Minibinder design against a Zhihengliuella SRPBCC family protein

The target was an SRPBCC family protein from Zhihengliuella, possibly a single domain of it.

Target sequence: MSQINISRAVGINAGPDVIRPFLTDFRAWPEWAPLGHLDPALRREYHGAEAGVGAVYEWSGSRETGSGVMTITAITEDHVQIHLEFHEPFKGSSDHTFSLDPVPGRDGSNPKDVTEVTWTMVGFQSGLRGLVAKLFGKLEVRMAEAITQALLDLKYRVEGEEPVGEPDRVRAES

Starting binder, 65 residues in three helices: SEEEALEELDRLVDKFFEAFERGEFGYLAKFIKKLMELKEKNKKNSLVSSVVSAVVNIIKFFLSR

Folding the sequences together gives this model.
């Protein structure tokens, strides 16, 4: 039985220690991930550790907006692992891994480190044929595009934290 | 039938992407409501139910605006 498995990477001009807090502190996620919910009834709750392993982010809103929970399940020098559960309107789950791989050999020519950040997502479906495979193929393309865009936004926020004008704005994409 | 339900799901997803590309940002709630109706209409079909649930969760987490 197969699942959706998406992996995309971006190079960020910062060391892993600068990047990791954006992944391990759920309060930072809205700055780069498309977690913006427009439901005025949306509630966000943060439980467990303030950041890092055992940090829990929970959201809830109307029945149509739904609810779910994210948990940081492991952190190593080069990985952050997150489990996502959807509770409403329908139950489901996915596992997310961020790999932080420094690019060696740039010692004297660039004052900033470079890290390759890879986001791998696994979950959601079996490998059925026909209409189901066609449908998930279309969704997989769009999910990969969204993951790439989120990684580019992460790169922007890490590299240019204080933009002139209206900080923390996320550009709308069509 | 199972095939008819999956074809309707495919059409709903296409309409969502068309509306999304036109910048119709209030479309998500209407789209989710239609998917919930499709799942209820086909609740005894475990394949349809599972596929609809996965589609909803993917769109809400990755593609919502």
């Amino acid at each position: 039985m197969s699942q959706i498995n998406i992996s995309r990477a971006v190079g960020i001009n910062a060391g892993p220690d600068v990047i990791r807090p954006f992944l391990t502190d759920f309060r930072a996620w809205p700055e780069w991930a498309p977690l913006g919910h427009l439901d005025p009834a949306l509630r966000r709750e943060y439980h467990g550790a303030e950041a890092g392993v055992g940090a829990v982010y929970e959201w809830s809103g109307s029945r149509e907006t739904g609810s779910g929970v994210m948990t940081i399940t492991a952190i190593t020098e080069d990985h952050v692992q997150i489990h996502l559960e959807f509770h409403e309107p329908f139950k489901g789950s996915s596992d997310h891994t961020f790999s932080l791989d420094p690019v060696p050999g740039r010692d004297g020519s660039n004052p900033k480190d470079v890290t390759e950040v890879t986001w791998t997502m696994v979950g959601f479906q079996s490998g059925l044929r026909g209409l189901v495979a066609k449908l998930f193929g279309k969704l997989e393309v769009r999910m990969a595009e969204a993951i790439t865009q989120a990684l580019l936004d992460l790169k922007y926020r890490v590299e240019g934290e204080e933009p002139v004008g209206e900080p923390d704005r996320v550009r709308a994409e069509s | 039938s199972e095939e008819e339900a999956l074809e309707e799901l495919d059409r709903l997803v296409d309409k969502f992407f068309e509306a999304f590309e036109r910048g119709e940002f209030g479309y998500l709630a209407k789209f989710i409501k239609k998917l919930m109706e499709l799942k209820e209409k086909n609740k005894k079909n475990s394949l349809v139910s599972s596929v609809v649930s996965a589609v909803v969760n993917i769109i809400k987490f990755f593609l919502s605006r």

The site combined a helical stretch of the target (including L135, F136, K138, R142 and M143), strand residues such as L84, F86 and F124, and loops carrying L35, E64 and F90. Binder helix 1 lay along the helical stretch, helix 2 touched the loops, and helix 3 reached all of these regions. Every structure and outcome here was computed by a prediction model, and none was measured in a lab. Each candidate was built from and compared with the best design so far, called the parent sequence.

1. E7D/D10E came out far behind in the prediction. In the parent sequence, binder E7 only grazed target L131, while D10 formed a salt bridge with target K138. Both mutations kept the charge, yet the candidate could not be placed with confidence. The longer glutamate may have misaligned the bridge, or aspartate may have weakened helix 1; their effects were not separated.

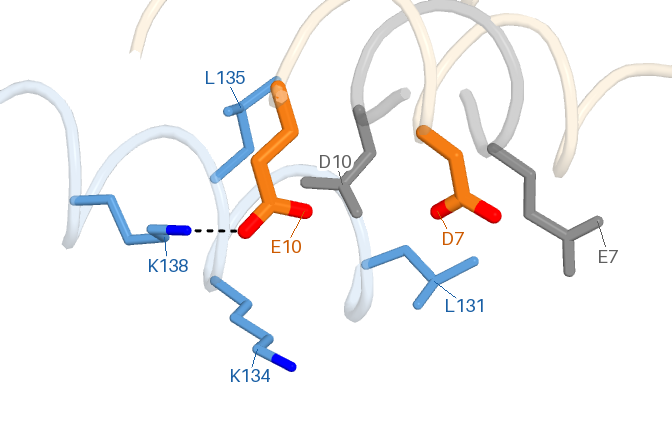
E7D/D10E near target L131, L135 and K138, with old side chains gray, new ones orange and target residues blue. Each close-up shows one of several predicted models, with close polar atoms joined by dashes; a bond that most other predictions lack is treated as absent in the text.

2. F61L was a poorer predicted binder. Binder F61, on helix 3, had rested against target L35, M70, L84 and F86. Leucine is hydrophobic too, but smaller and not aromatic, and it probably filled this pocket less well. No reliable pose emerged.

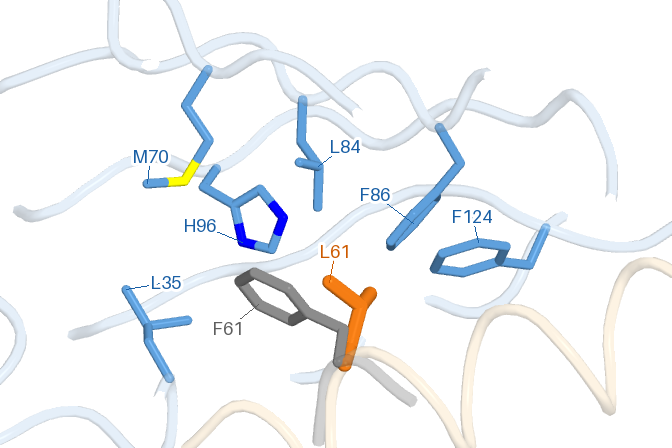
F61L overlaid on the parent pose, with target L35, M70, L84 and F86.

3. F61A/F62L fell far behind in the prediction, with no dependable binding mode. Besides emptying the F61 pocket, it removed the binder ring that had met target H96, M121, F124, M143 and I147. Losing so much buried nonpolar surface was the likely cause.

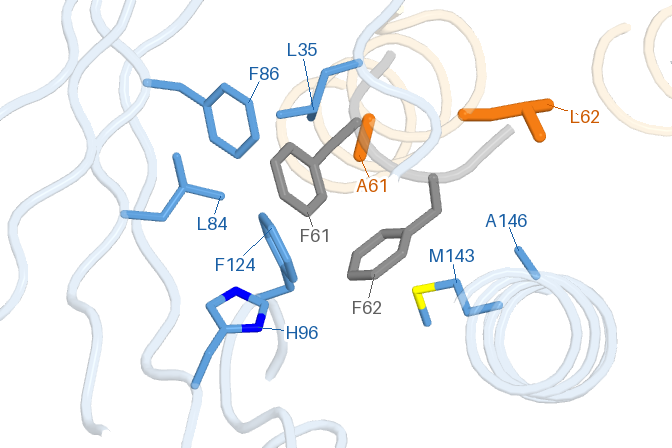
F61A/F62L overlaid on the parent pose, with target L84, F86, F124 and M143.

4. F62Q gave a much poorer predicted binder and an uncertain pose. With binder F61 intact, this candidate showed that position 62 mattered by itself. A polar amide was presumably a poor substitute for a ring among target M121, F124, M143 and I147.

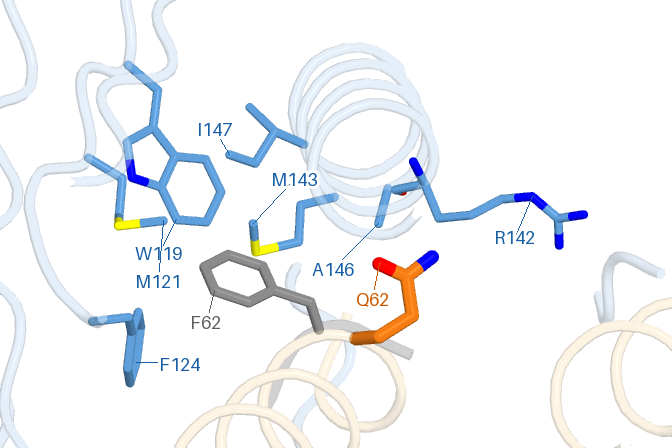
F62Q overlaid on the parent pose, with target M121, F124, M143 and I147.

5. With V13Y/S53L, the prediction put the candidate behind the parent sequence. Binder V13, on helix 1, had touched target L135, and S53, on helix 3, had touched target F90. Both replacements were bulkier, so either could have crowded the interface, but the pose was too uncertain to tell.

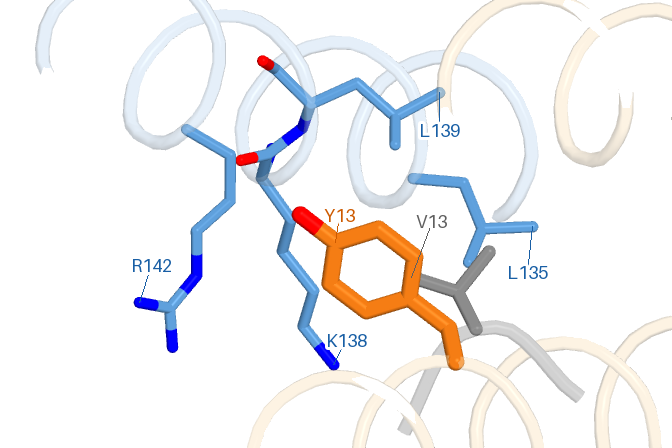
V13Y with target L135, K138, L139 and R142.

6. F61W came out ahead in the prediction and became the parent sequence. The tryptophan kept target F86 but left L35, M70 and L84 for M121, F124, M143, A146 and I147, largely the surface binder F62 had occupied at the start. Given the leucine result, the larger ring probably helped by burying more nonpolar surface. Elsewhere, binder N57 switched its hydrogen bond from the backbone of target F90 to that of K91 and lost F86. Binder A29 and I58 gained target E64 and I4 respectively, while binder L47 lost target V132.

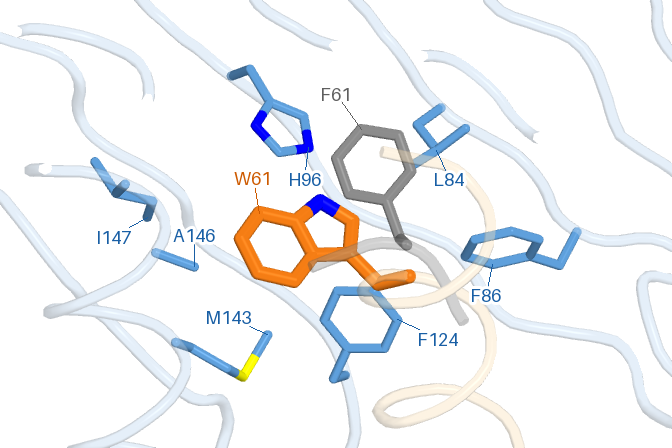
F61W with target F86, F124, M143, A146 and I147.

7. E2L/V56S was a far poorer predicted binder, without a trustworthy pose. Binder E2 had made no consistent target contact, whereas V56 had sat against target P89 and F90. Putting a small polar serine on that nonpolar loop surface was the likelier cause, although it was not tested alone.

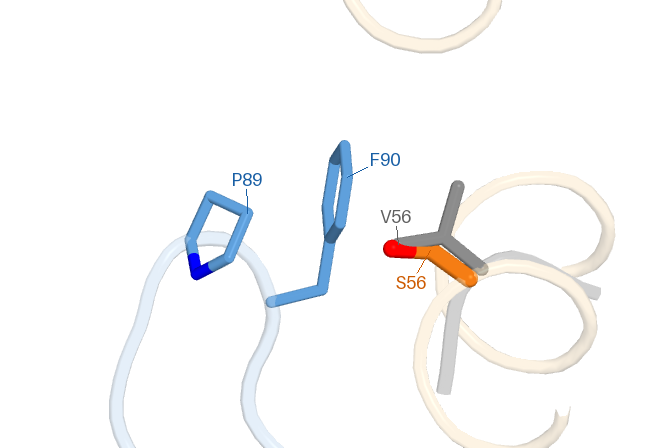
V56S with target P89 and F90.

8. A29F left the candidate well behind in the prediction. Binder A29, on helix 2, had lain against target E64. A phenyl ring may have been too large for the gap beside this acidic loop residue, though no reliable pose was available to confirm a clash.

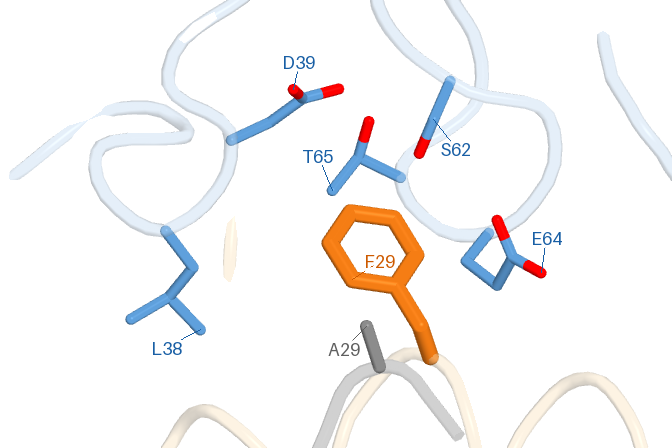
A29F overlaid on the parent pose, with target L38, E64 and T65.

9. N57E produced a much poorer predicted binder that could not be docked confidently. Binder N57 had nestled against target F90 and F124 and hydrogen-bonded to the K91 backbone. Glutamate is longer, cannot donate a hydrogen bond when charged, and is costly to bury beside aromatic rings, any of which could explain the loss.

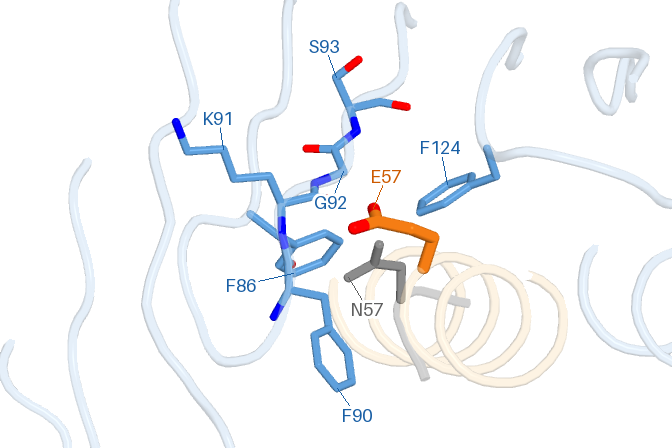
N57E overlaid on the parent pose, with target F90, K91 and F124.

10. E21Q dropped far behind in the prediction, and its placement was uncertain. Binder E21, on helix 1, had formed a salt bridge with target R142. Glutamine keeps nearly the same shape without the charge, which suggested that the charge pairing itself mattered.

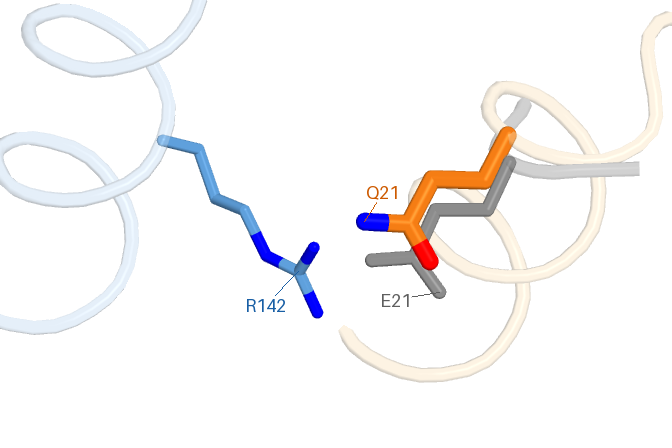
E21Q overlaid on the parent pose, with target R142.

11. K60P made the design a far poorer predicted binder, with no settled pose. Binder K60 had lain against target F86, E88 and P89 and hydrogen-bonded to the backbone of E88 and F90. Proline cannot supply those bonds and probably also distorted helix 3.

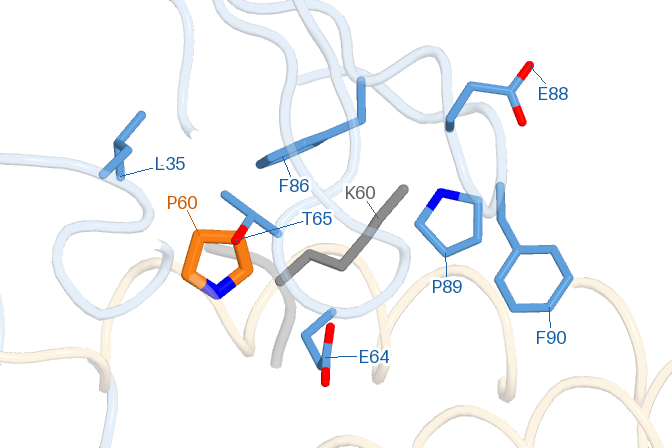
K60P with target F86, E88, P89 and F90.

12. I32K finished far behind in the prediction. Binder I32, on helix 2, had contacted target E64. Lysine might have been expected to pair with that acid, but no credible pose resulted. The contact did not explain this; isoleucine may also have supported the binder's own fold.

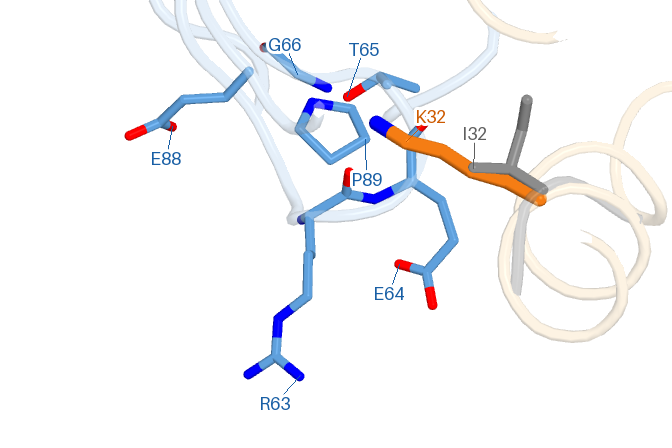
I32K overlaid on the parent pose, with target R63, E64 and T65.

13. A54N was a better predicted binder and was carried forward alongside F61W. Binder A54, on helix 3, had touched only target F136. Asparagine kept that contact and also reached target Q125, while binder I58 lost target I4. A small amide plausibly suited this boundary between nonpolar and polar surface.

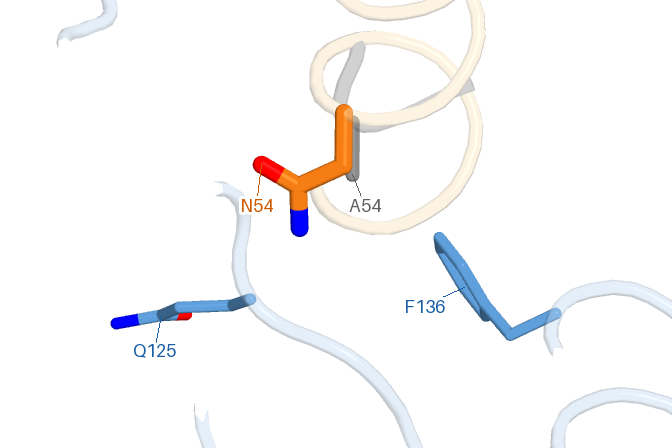
A54N with target Q125 and F136.

14. For A29P/V56E, the prediction placed the candidate far behind and gave no firm pose. Binder A29 now only brushed target E64, but proline could have disrupted helix 2. Glutamate at 56 put a charge where valine had covered target P89 and F90. As with V56S, a second mutation prevented assigning the loss to position 56.

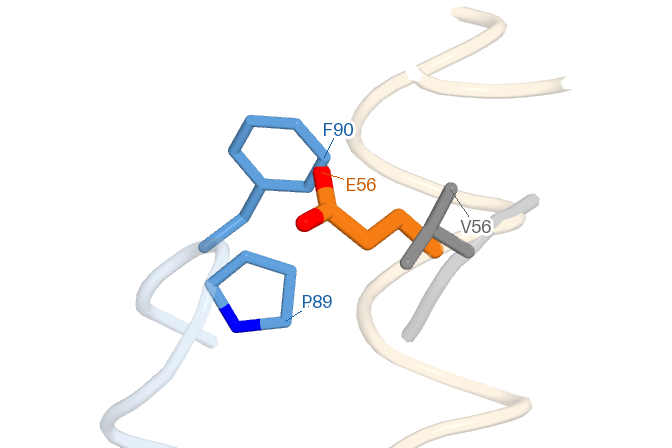
V56E overlaid on the parent pose, with target P89 and F90.

15. S53E/S64M moved ahead in the prediction, and both mutations entered the parent sequence. Binder position 53 touched target F90 before and after. At the end of helix 3, S64 had met only target W59, whereas M64 also reached M70, L84 and F86, the pocket originally held by binder F61. Refilling it with a flexible hydrophobic chain was a plausible source of the gain, though neither mutation was tried alone. Binder W61 lost target F86, and binder K60 gained target T65 but lost its hydrogen bond to the F90 backbone.

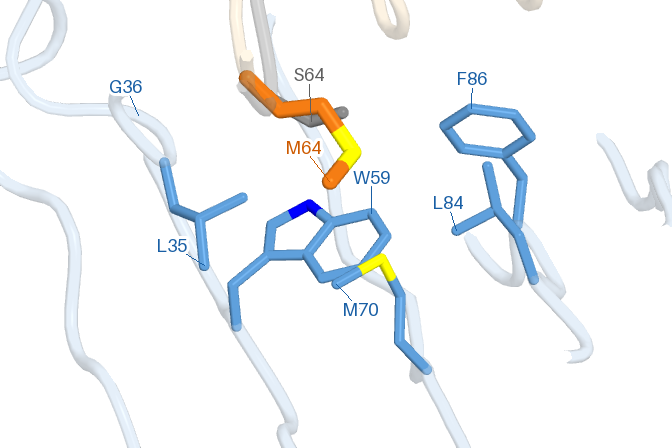
S64M with target W59, M70, L84 and F86.

16. K39Y/R65Q came out about level in the prediction and was not kept. On helix 2, binder Y39 leaned on target F90 as the lysine had. The binder's terminal R65 had touched target A146 and hydrogen-bonded to the backbone of L35 and A146. Q65 instead made a backbone-to-backbone hydrogen bond with target G36, suggesting an adaptable chain end.

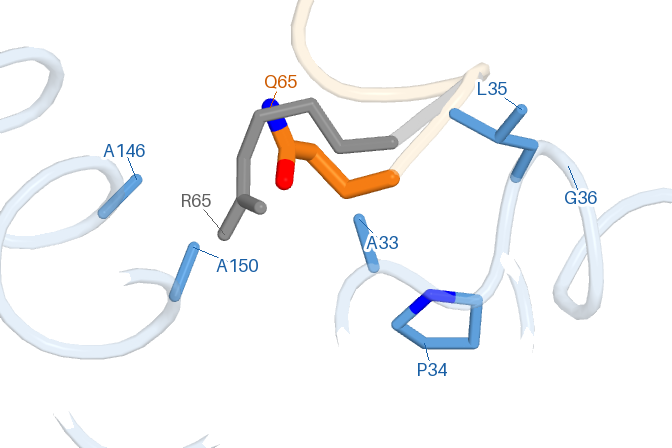
R65Q with target L35, G36 and A146.

17. K39Y alone was neither a better nor a poorer predicted binder, so the parent sequence stood. A ring apparently offered target F90 no more than the lysine's aliphatic chain did. This also implied that R65Q had had little effect.

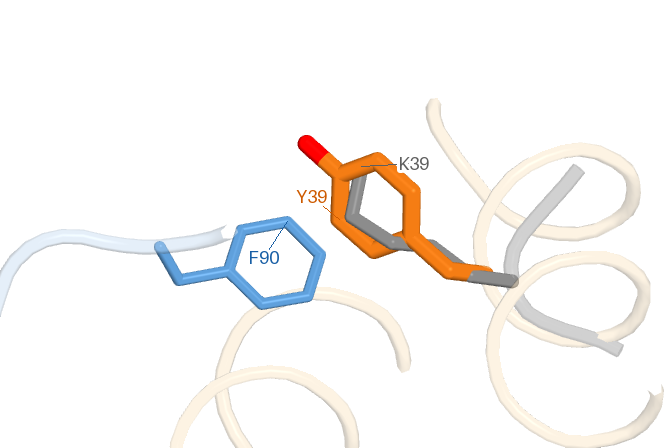
K39Y with target F90.

18. F20Y roughly tied with the parent sequence in the prediction and was not adopted. Either ring at this helix 1 position contacted target L38, so the hydroxyl seemed to add little. Binder K60 lost target T65, and binder R65 lost its backbone bond to target L35, without evident cost.

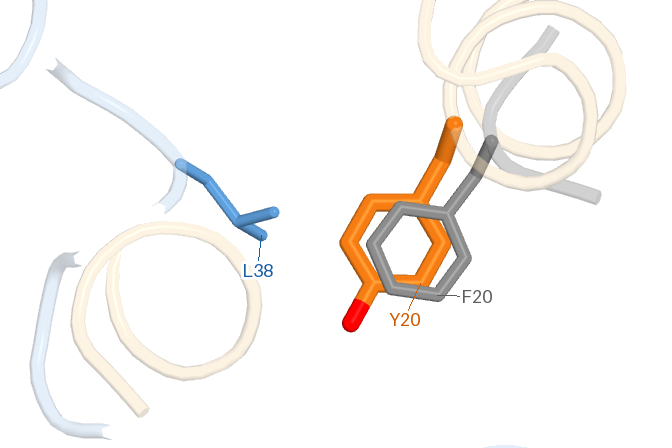
F20Y with target L38.

The best design was candidate 15, carrying S53E/A54N/F61W/S64M. It was a far better predicted binder than the start, with a confidently modelled interface in which binder N54 also hydrogen-bonded to the backbone of target Q125.

Final sequence: SEEEALEELDRLVDKFFEAFERGEFGYLAKFIKKLMELKEKNKKNSLVSSVVENVVNIIKWFLMR

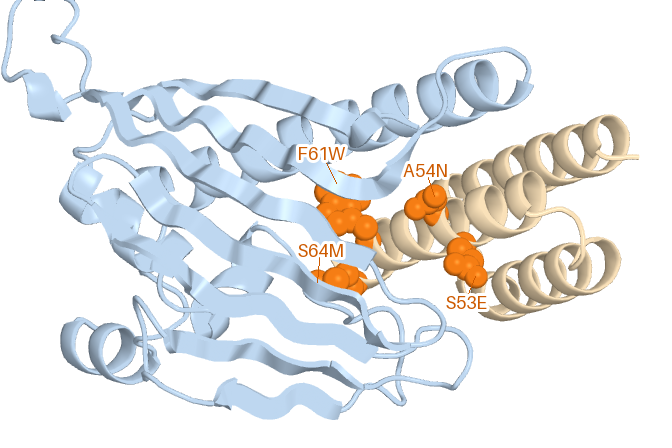
The final complex, with the target pale blue, the binder pale orange and side chains that differ from the start as orange spheres.

Overall, the predictions favored large hydrophobic side chains toward the end of binder helix 3: tryptophan at 61 against target M121, F124, M143 and I147, phenylalanine at 62, and, in the best design, methionine at 64 against target W59, M70, L84 and F86. They favored asparagine at binder 54 and 57 and lysine at 60, all able to hydrogen-bond to the target backbone, and probably valine at 56 against target P89 and F90. On helix 1, they favored an acid at 21 for target R142, while binder D10 and D14 remained paired with target K138. Binder positions 20, 39 and 65 tolerated the substitutions tried. The changes to avoid, going by the predictions, were a smaller side chain at 61, a polar one at 62, glutamate at 57, loss of the charge at 21, a bulky ring at 29, lysine at 32 and proline within the helices.